User: How does a binder grip a helical surface where tyrosines and aliphatic side chains lie among charged glutamates, so that covering the greasy parts also means accommodating polar groups? The target is phage tail assembly chaperone G from Streptococcus, and the binder is a nanobody.

Target: MSKLKITIKNKYGEEEVRRSKEITARDYRDFLVLRKKTESEEVDAVEVFDLELEFIVGLFEDVTVDELLDYTDYRQIYEIYLKVYEHLVGGGSDDEEGKK

Starting nanobody: QVQLAETGGGLVQPGGARTLSCAASESVLIFSSVGWYRQAPGKPRELVAEIKLDGRLNYGDSLKGRFTISRDNAANTVNLQMNNLAPEDTALYYCNAQLKALGQLYEYWGQGTQVTVSS

Predicted complex (target, then binder):
């Protein structure tokens, strides 16, 4: 299993690094299910946003949706999304995956 | 920030072949689609080929079955094989990627690579 790190802002405006739980085969399965749903054109934008945020925070023990929504700006959430999804599609493997 | 880099352009003789490659700063598997567009002088940009995340392919009508798009996951590239090139294929070829993220659609373009077909 692999782990990933993200940077968020706390309620005081300070940046904190958060580390994921061990990412399991169930997490990869849930990711695939989510992608199938969000790639369909039948899900509205707000529902997609909520589903993707809930998936992302579910990879961590110490990150909540409200914490991201209240203290981390949207541009930073987008960068978190890219890092999380890159990690999952790359399988959390060697340095080549981490560089891209 | 997502970045796309095209390689493989240059001069080619009529009837020749060439492969264009698009490398992305992120895994190409994060995109809903990755594709190639081209723009000849004085003409609008047109779709050449695209590959969807699920593997479905779309080709532009003007290609007459001479071009093939593929995704190379190991190399992290999306490639355009061009065969039997003719002067009308002379154009600036652009990589394009579409990302569905957080309820939004993001579109990214490379700087383009020139393909020139001349005798």
């Amino acid at each position: 299993m692999s782990k990933l790190k993200i940077t968020i802002k706390n309620k005081y405006g300070e940046e904190e690094v958060r580390r994921s739980k061990e990412i399991t085969a169930r997490d990869y399965r849930d990711f695939l299910v989510l992608r199938k749903k969000t790639e369909s054109e039948e899900v509205d934008a707000v529902e997609v946003f909520d589903l993707e945020l809930e998936f992302i925070v579910g990879l961590f023990e110490d990150v909540t949706v409200d914490e991201l929504l209240d203290y981390t700006d949207y541009r930073q959430i987008y960068e978190i999304y890219l890092k999380v999804y890159e990690h999952l599609v790359g399988g959390g493997s060697d340095d080549e995956e981490g560089k891209k | 920030q997502v970045q796309l880099a095209e390689t493989g352009g240059g001069l080619v003789q009529p009837g020749g072949a060439r492969t264009l490659s698009c490398a992305a700063s992120e895994s190409v598997l994060i995109f809903s689609s990755v594709g190639w567009y081209r723009q000849a002088p004085g003409k609008p940009r047109e779709l050449v080929a695209e590959i969807k995340l699920d593997g479905r392919l779309n080709y532009g009508d003007s290609l007459k079955g001479r071009f093939t798009i593929s995704r190379d996951n190991a190399a992290n590239t999306v490639n355009l094989q061009m065969n039997n090139l003719a002067p009308e294929d002379t154009a600036l070829y652009y990589c394009n990627a579409q990302l569905k993220a957080l309820g939004q659609l993001y579109e990214y373009w490379g700087q383009g690579t020139q393909v020139t077909v001349s005798s």

Advisor: It has to combine packing with hydrogen bonds. Here CDR1 meets target R35, E39, E86 and V89, CDR2 rests against E39, and CDR3 reaches F49, Y74, Y78 and Y81. Numbering is sequential along each chain, with no antibody scheme. All structures and binding effects described here are computed predictions, not laboratory measurements.

User: Binder Y108, in CDR3, hydrogen-bonds to target Y78. What does Y108→L do?

Advisor: It is predicted to destabilize the complex severely. The candidate has no reliable pose, so one can only suspect that the loop needs an aromatic ring here.

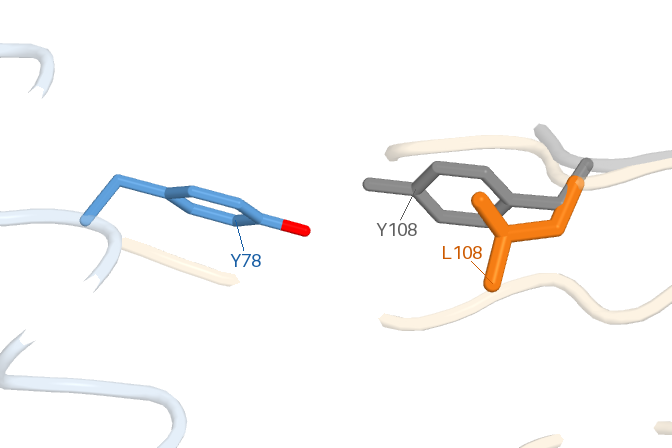
Y108→L overlaid on the earlier pose near target Y78, with the old side chain gray, the new one orange and the target blue. Dashes in these pictures mark polar contacts in a single prediction; the description keeps to bonds found in a majority of the models.

User: In CDR1, L29 touches target V89, and its backbone bonds to target R35. What about L29→P?

Advisor: This substitution is predicted to stabilize the complex, and the candidate becomes the running best. Proline keeps both contacts, and binder S27 gains a hydrogen bond to target E86, though binder L102 leaves target Y78. Proline's restricted backbone may hold CDR1 in a suitable shape.

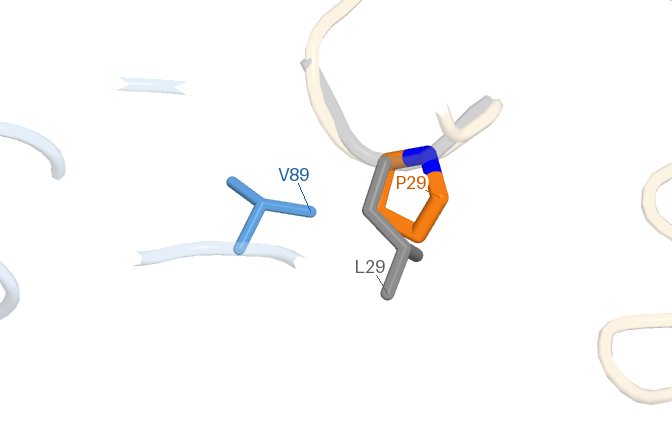
L29→P beside target V89.

User: Binder S27 now bonds to target E86 through both backbone and side chain. How does S27→E fare?

Advisor: Strong destabilization is predicted. The glutamate loses those bonds and only grazes target E86, V89 and G90, probably because a hydroxyl donor has given way to a charge that repels E86.

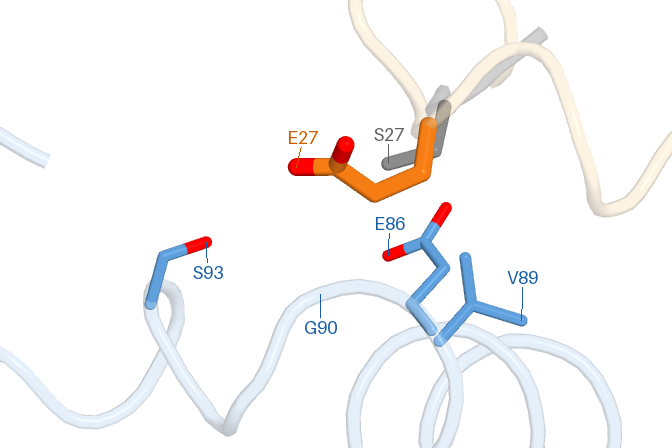
S27→E with target E86, V89, G90 and S93.

User: A101 in CDR3 sits against target Y78 and Y81. And A101→L?

Advisor: The complex is predicted to be destabilized. Leucine additionally reaches target L82 and Y85, but binder L99 shifts off target Y78 and binder K100 loses its backbone bond to target Y81. The extra bulk seems to displace its neighbours.

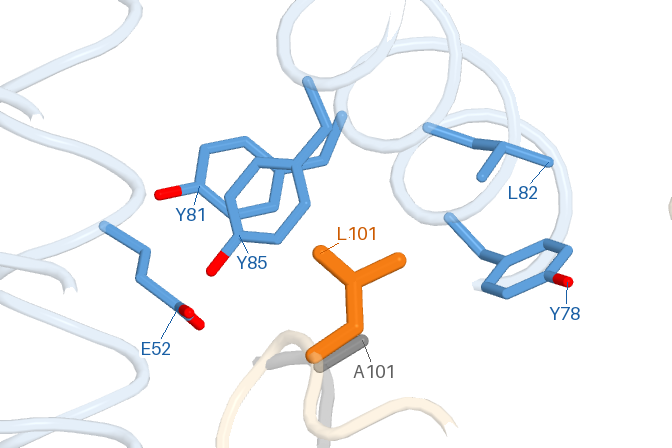
A101→L among target E52, Y78, Y81, L82 and Y85.

User: S32 in CDR1 hydrogen-bonds to target E39. What follows from S32→T?

Advisor: It is predicted to destabilize the complex greatly. Threonine keeps a hydroxyl yet hardly reaches E39, so its added methyl may prevent the bonding geometry.

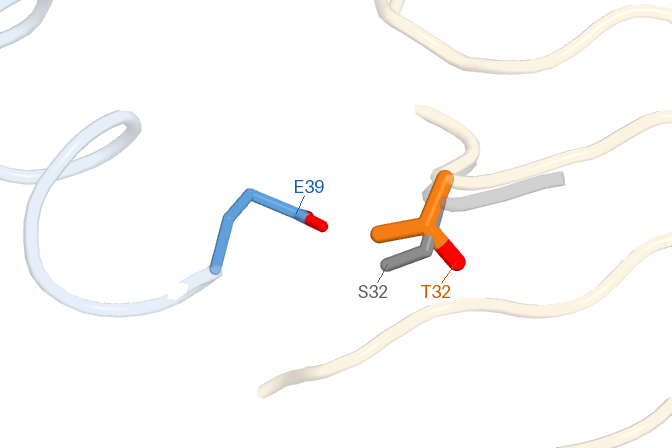
S32→T beside target E39.

User: Binder I30 lies against target Y85, with a backbone bond to target R35. What of I30→S?

Advisor: The prediction is a heavily destabilized complex, with no dependable pose. Serine could offer the same backbone bond, which suggests that the hydrophobic side chain is what is missed.

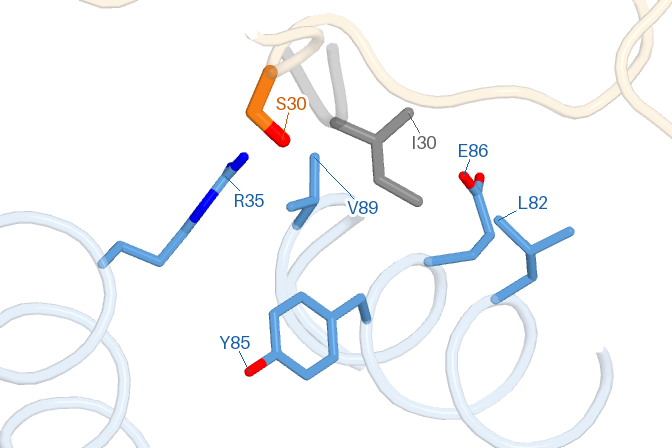
I30→S overlaid on the earlier pose, with target R35, L82, Y85, E86 and V89.

User: L53 in CDR2 rests on target E39. How does L53→S compare?

Advisor: It is predicted to destabilize the complex. Serine only brushes target R35 and E39. Even glutamate has a nonpolar stem, which leucine probably covers better.

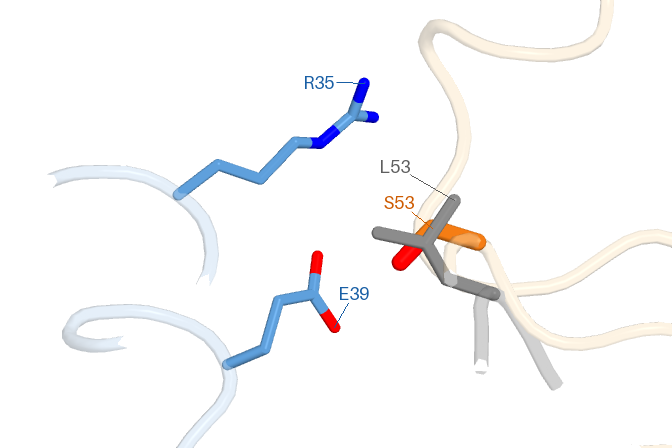
L53→S near target R35 and E39.

User: Back at binder Y108, with its hydrogen bond to target Y78, what does Y108→F do?

Advisor: Stabilization is predicted, so F108 joins P29 in the running best. Phenylalanine makes only glancing contact with Y78, and binder P29 comes off target V89, so the contacts do not explain the gain. Taken with the leucine result, it suggests that the ring matters and the hydroxyl is dispensable.

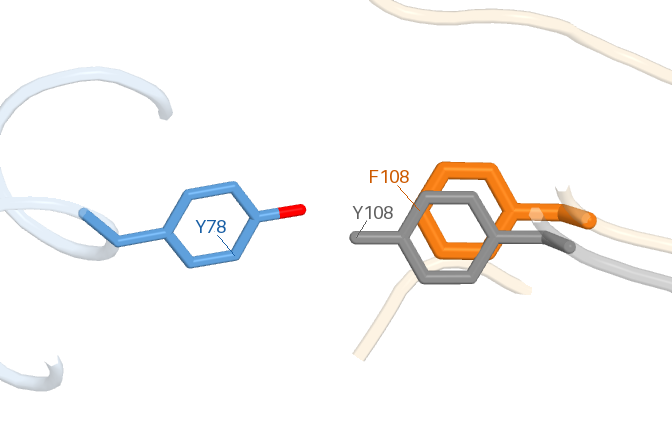
Y108→F beside target Y78.

User: On this new background, binder S32 still bonds to target E39. What does S32→T do here?

Advisor: Again it is predicted to destabilize the complex, though less severely. Binder L53 picks up target R35, but threonine once more loses the E39 bond, the likely cost.

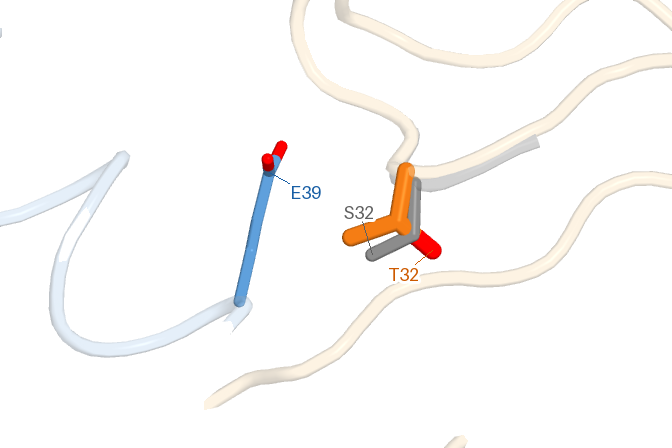
S32→T on the F108 background, beside target E39.

User: Y106 in CDR3 hydrogen-bonds to target Y74 and leans on target Y78. What about Y106→L?

Advisor: This candidate is predicted to have a destabilized complex. Leucine retains the Y78 contact but cannot bond to Y74, so packing alone appears insufficient.

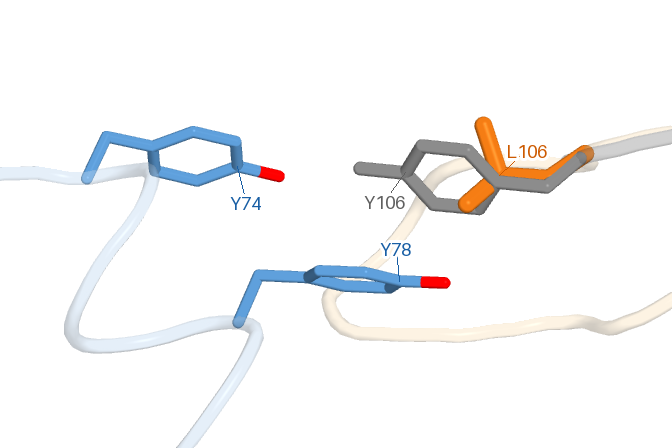
Y106→L with target Y74 and Y78.

User: And Y106→E, facing those same two target tyrosines?

Advisor: The predicted destabilization is large. Glutamate hydrogen-bonds to Y78 but gives up both the packing and the Y74 bond. One new polar link probably cannot repay those losses and the cost of partly burying a charge.

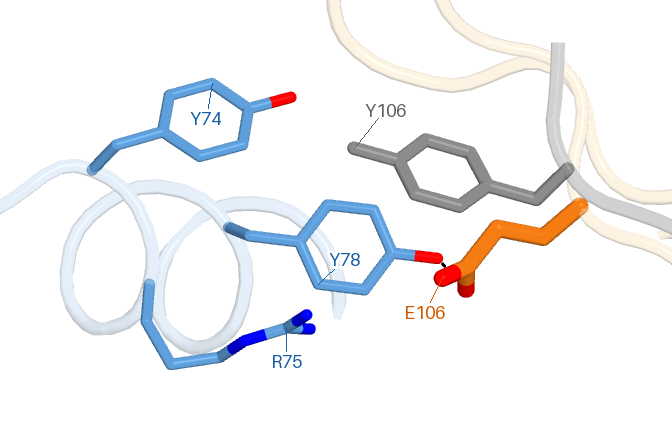
Y106→E with target Y74, R75 and Y78.

User: What if binder S32, the partner of target E39, undergoes S32→H?

Advisor: That is predicted to destabilize the complex sharply. Histidine finds no lasting contact, and binder K100 loses its bond to the E39 backbone. The ring may be too large for this spot.

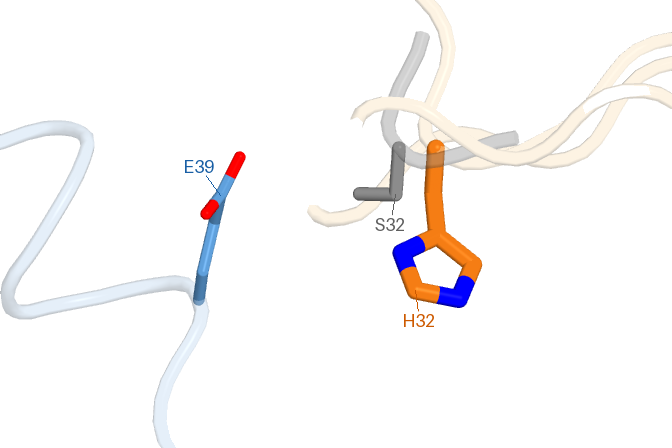
S32→H near target E39.

User: G103 in CDR3 just skims target A45, V48, F49 and E52. What happens with G103→R?

Advisor: Severe destabilization is predicted, and no trustworthy pose emerges. There may be no room for arginine, or the loop may need backbone angles that favor glycine.

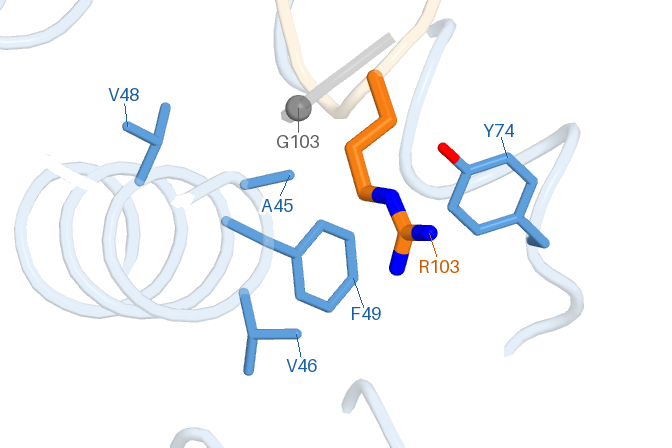
G103→R overlaid on the earlier pose, with target A45, V46, V48, F49 and Y74.

User: Binder Y106 still bonds to target Y74 and contacts target Y78. How does Y106→F turn out?

Advisor: It is predicted to destabilize the complex. The ring stays against Y78 but loses its link to Y74, which binder Q104 now bonds instead. All three replacements lose that link, suggesting that this hydroxyl is useful.

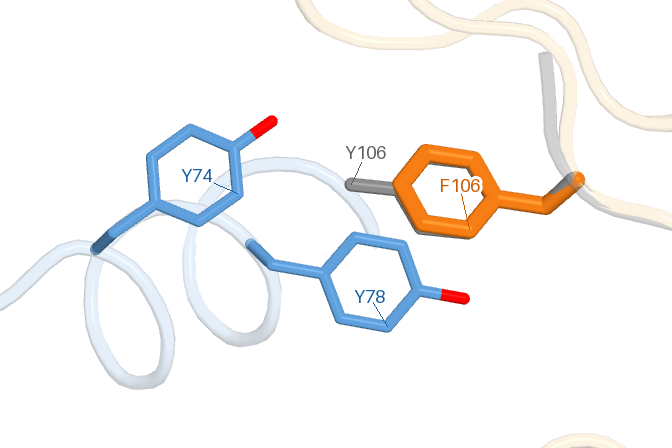
Y106→F with target Y74 and Y78.

User: What does S32→D do where the binder's serine bonds to target E39?

Advisor: The complex is predicted to be strongly destabilized, with no credible pose. Aspartate replaces a donor with a negative charge, which plausibly repels E39.

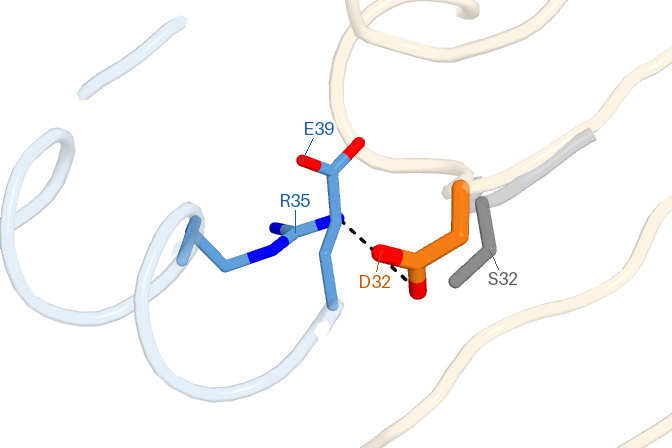
S32→D near target R35 and E39.

User: Binder P29 holds target R35 through its backbone. What about P29→S?

Advisor: A major destabilization is predicted. The R35 bond survives, but binder S27 loses a bond to target E86, and binder I30 comes away from target Y85 and E86. This fits the idea that proline positions its neighbours.

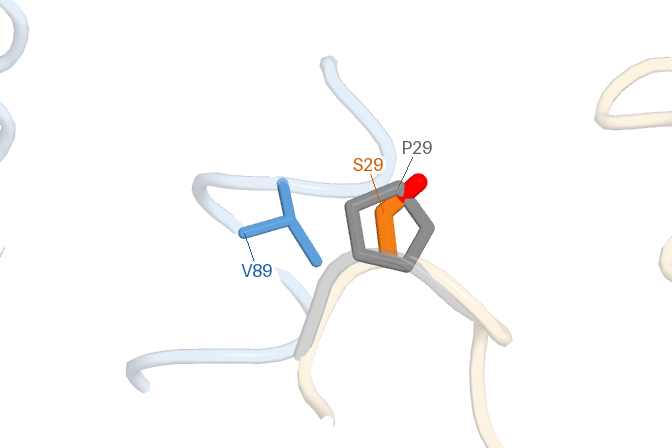
P29→S beside target V89.

User: F31 in CDR1 has only faint contact with target R35. And F31→L?

Advisor: It is predicted to destabilize the complex greatly. Leucine makes no persistent target contact, but so small a loss hardly explains the result. The ring may support the loop from within.

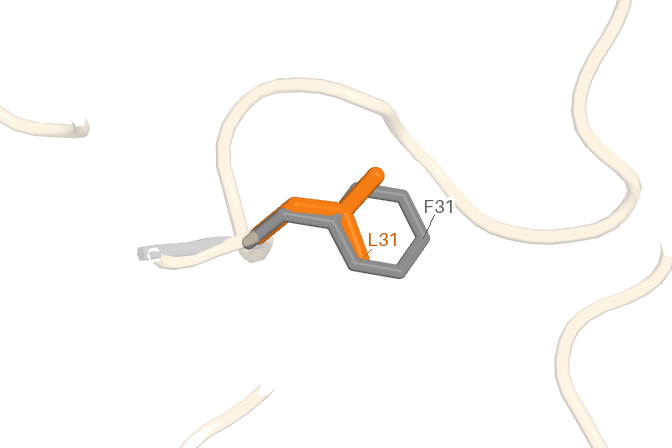
F31→L, with no target residue close enough to draw.

User: K100 in CDR3 lies along target E39 and bonds to that residue's backbone, while its own backbone bonds to target Y81. What does K100→R do?

Advisor: Destabilization is the prediction. Arginine keeps the packing and the Y81 bond and forms salt bridges with target E39 and E41, but loses the bond to the E39 backbone. Lysine's more compact tip may fit better than added charge pairs can make up for.

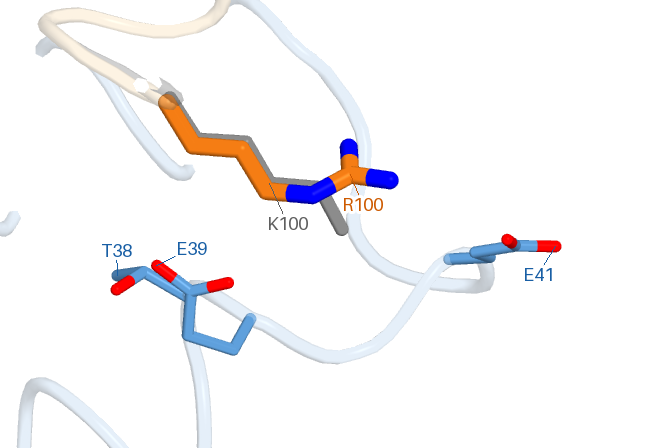
K100→R with target T38, E39 and E41.

User: L99 in CDR3 presses against target Y78. How does L99→I fare?

Advisor: This substitution is predicted to destabilize the complex severely. Isoleucine contacts target L82 instead of Y78, so branching nearer the backbone apparently redirects the same hydrophobic bulk.

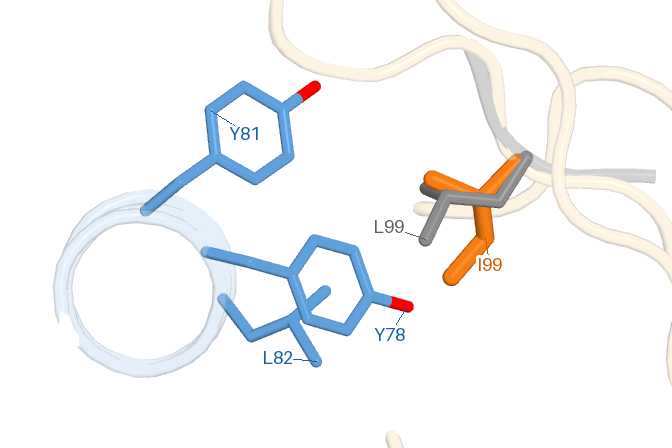
L99→I with target Y78, Y81 and L82.

User: Which design comes out best overall?

Advisor: The one carrying L29→P and Y108→F. It is predicted to form a far more stable complex than the starting nanobody, and its interface is modelled with confidence.

Final nanobody: QVQLAETGGGLVQPGGARTLSCAASESVPIFSSVGWYRQAPGKPRELVAEIKLDGRLNYGDSLKGRFTISRDNAANTVNLQMNNLAPEDTALYYCNAQLKALGQLYEFWGQGTQVTVSS

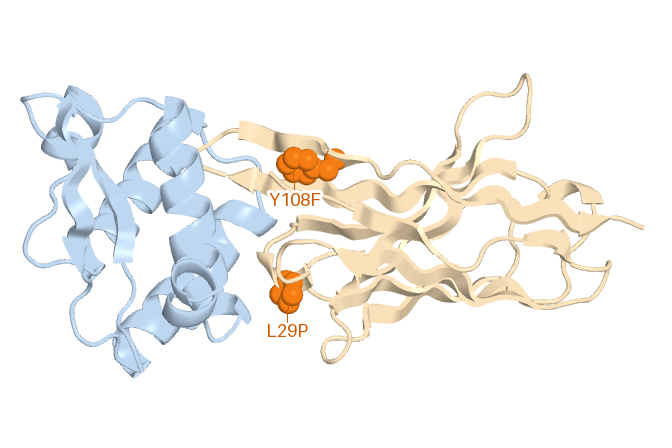
The final complex, with the target pale blue, the binder pale orange and the side chains that differ from the start as orange spheres.

User: What does this target want from a binder?

Advisor: The predictions favor a CDR3 fitted closely to the target's aromatic patch. Binder L99 and a small A101 meet target Y78, while Y106 supplies both a ring for Y78 and a hydroxyl for target Y74. Binder L102 nestles against target F49, L53, I77 and Y81, though no substitution tests it. Around target E39, they favor serine at binder position 32, leucine at 53 and lysine at 100. Near target Y85 and E86, they favor a small hydrogen-bond donor at binder position 27 and a hydrophobic side chain at 30.

They also prefer binder P29, F31, G103 and F108, which probably shape the loops more than they grip the target. They disfavor acidic side chains at binder positions 27, 32 and 106, extra bulk at 32, 101 and 103, and the loss of aromatic rings at 31, 106 and 108. Even conservative swaps are predicted to weaken binding when they give up a well-placed contact, as at 32, 99 and 100.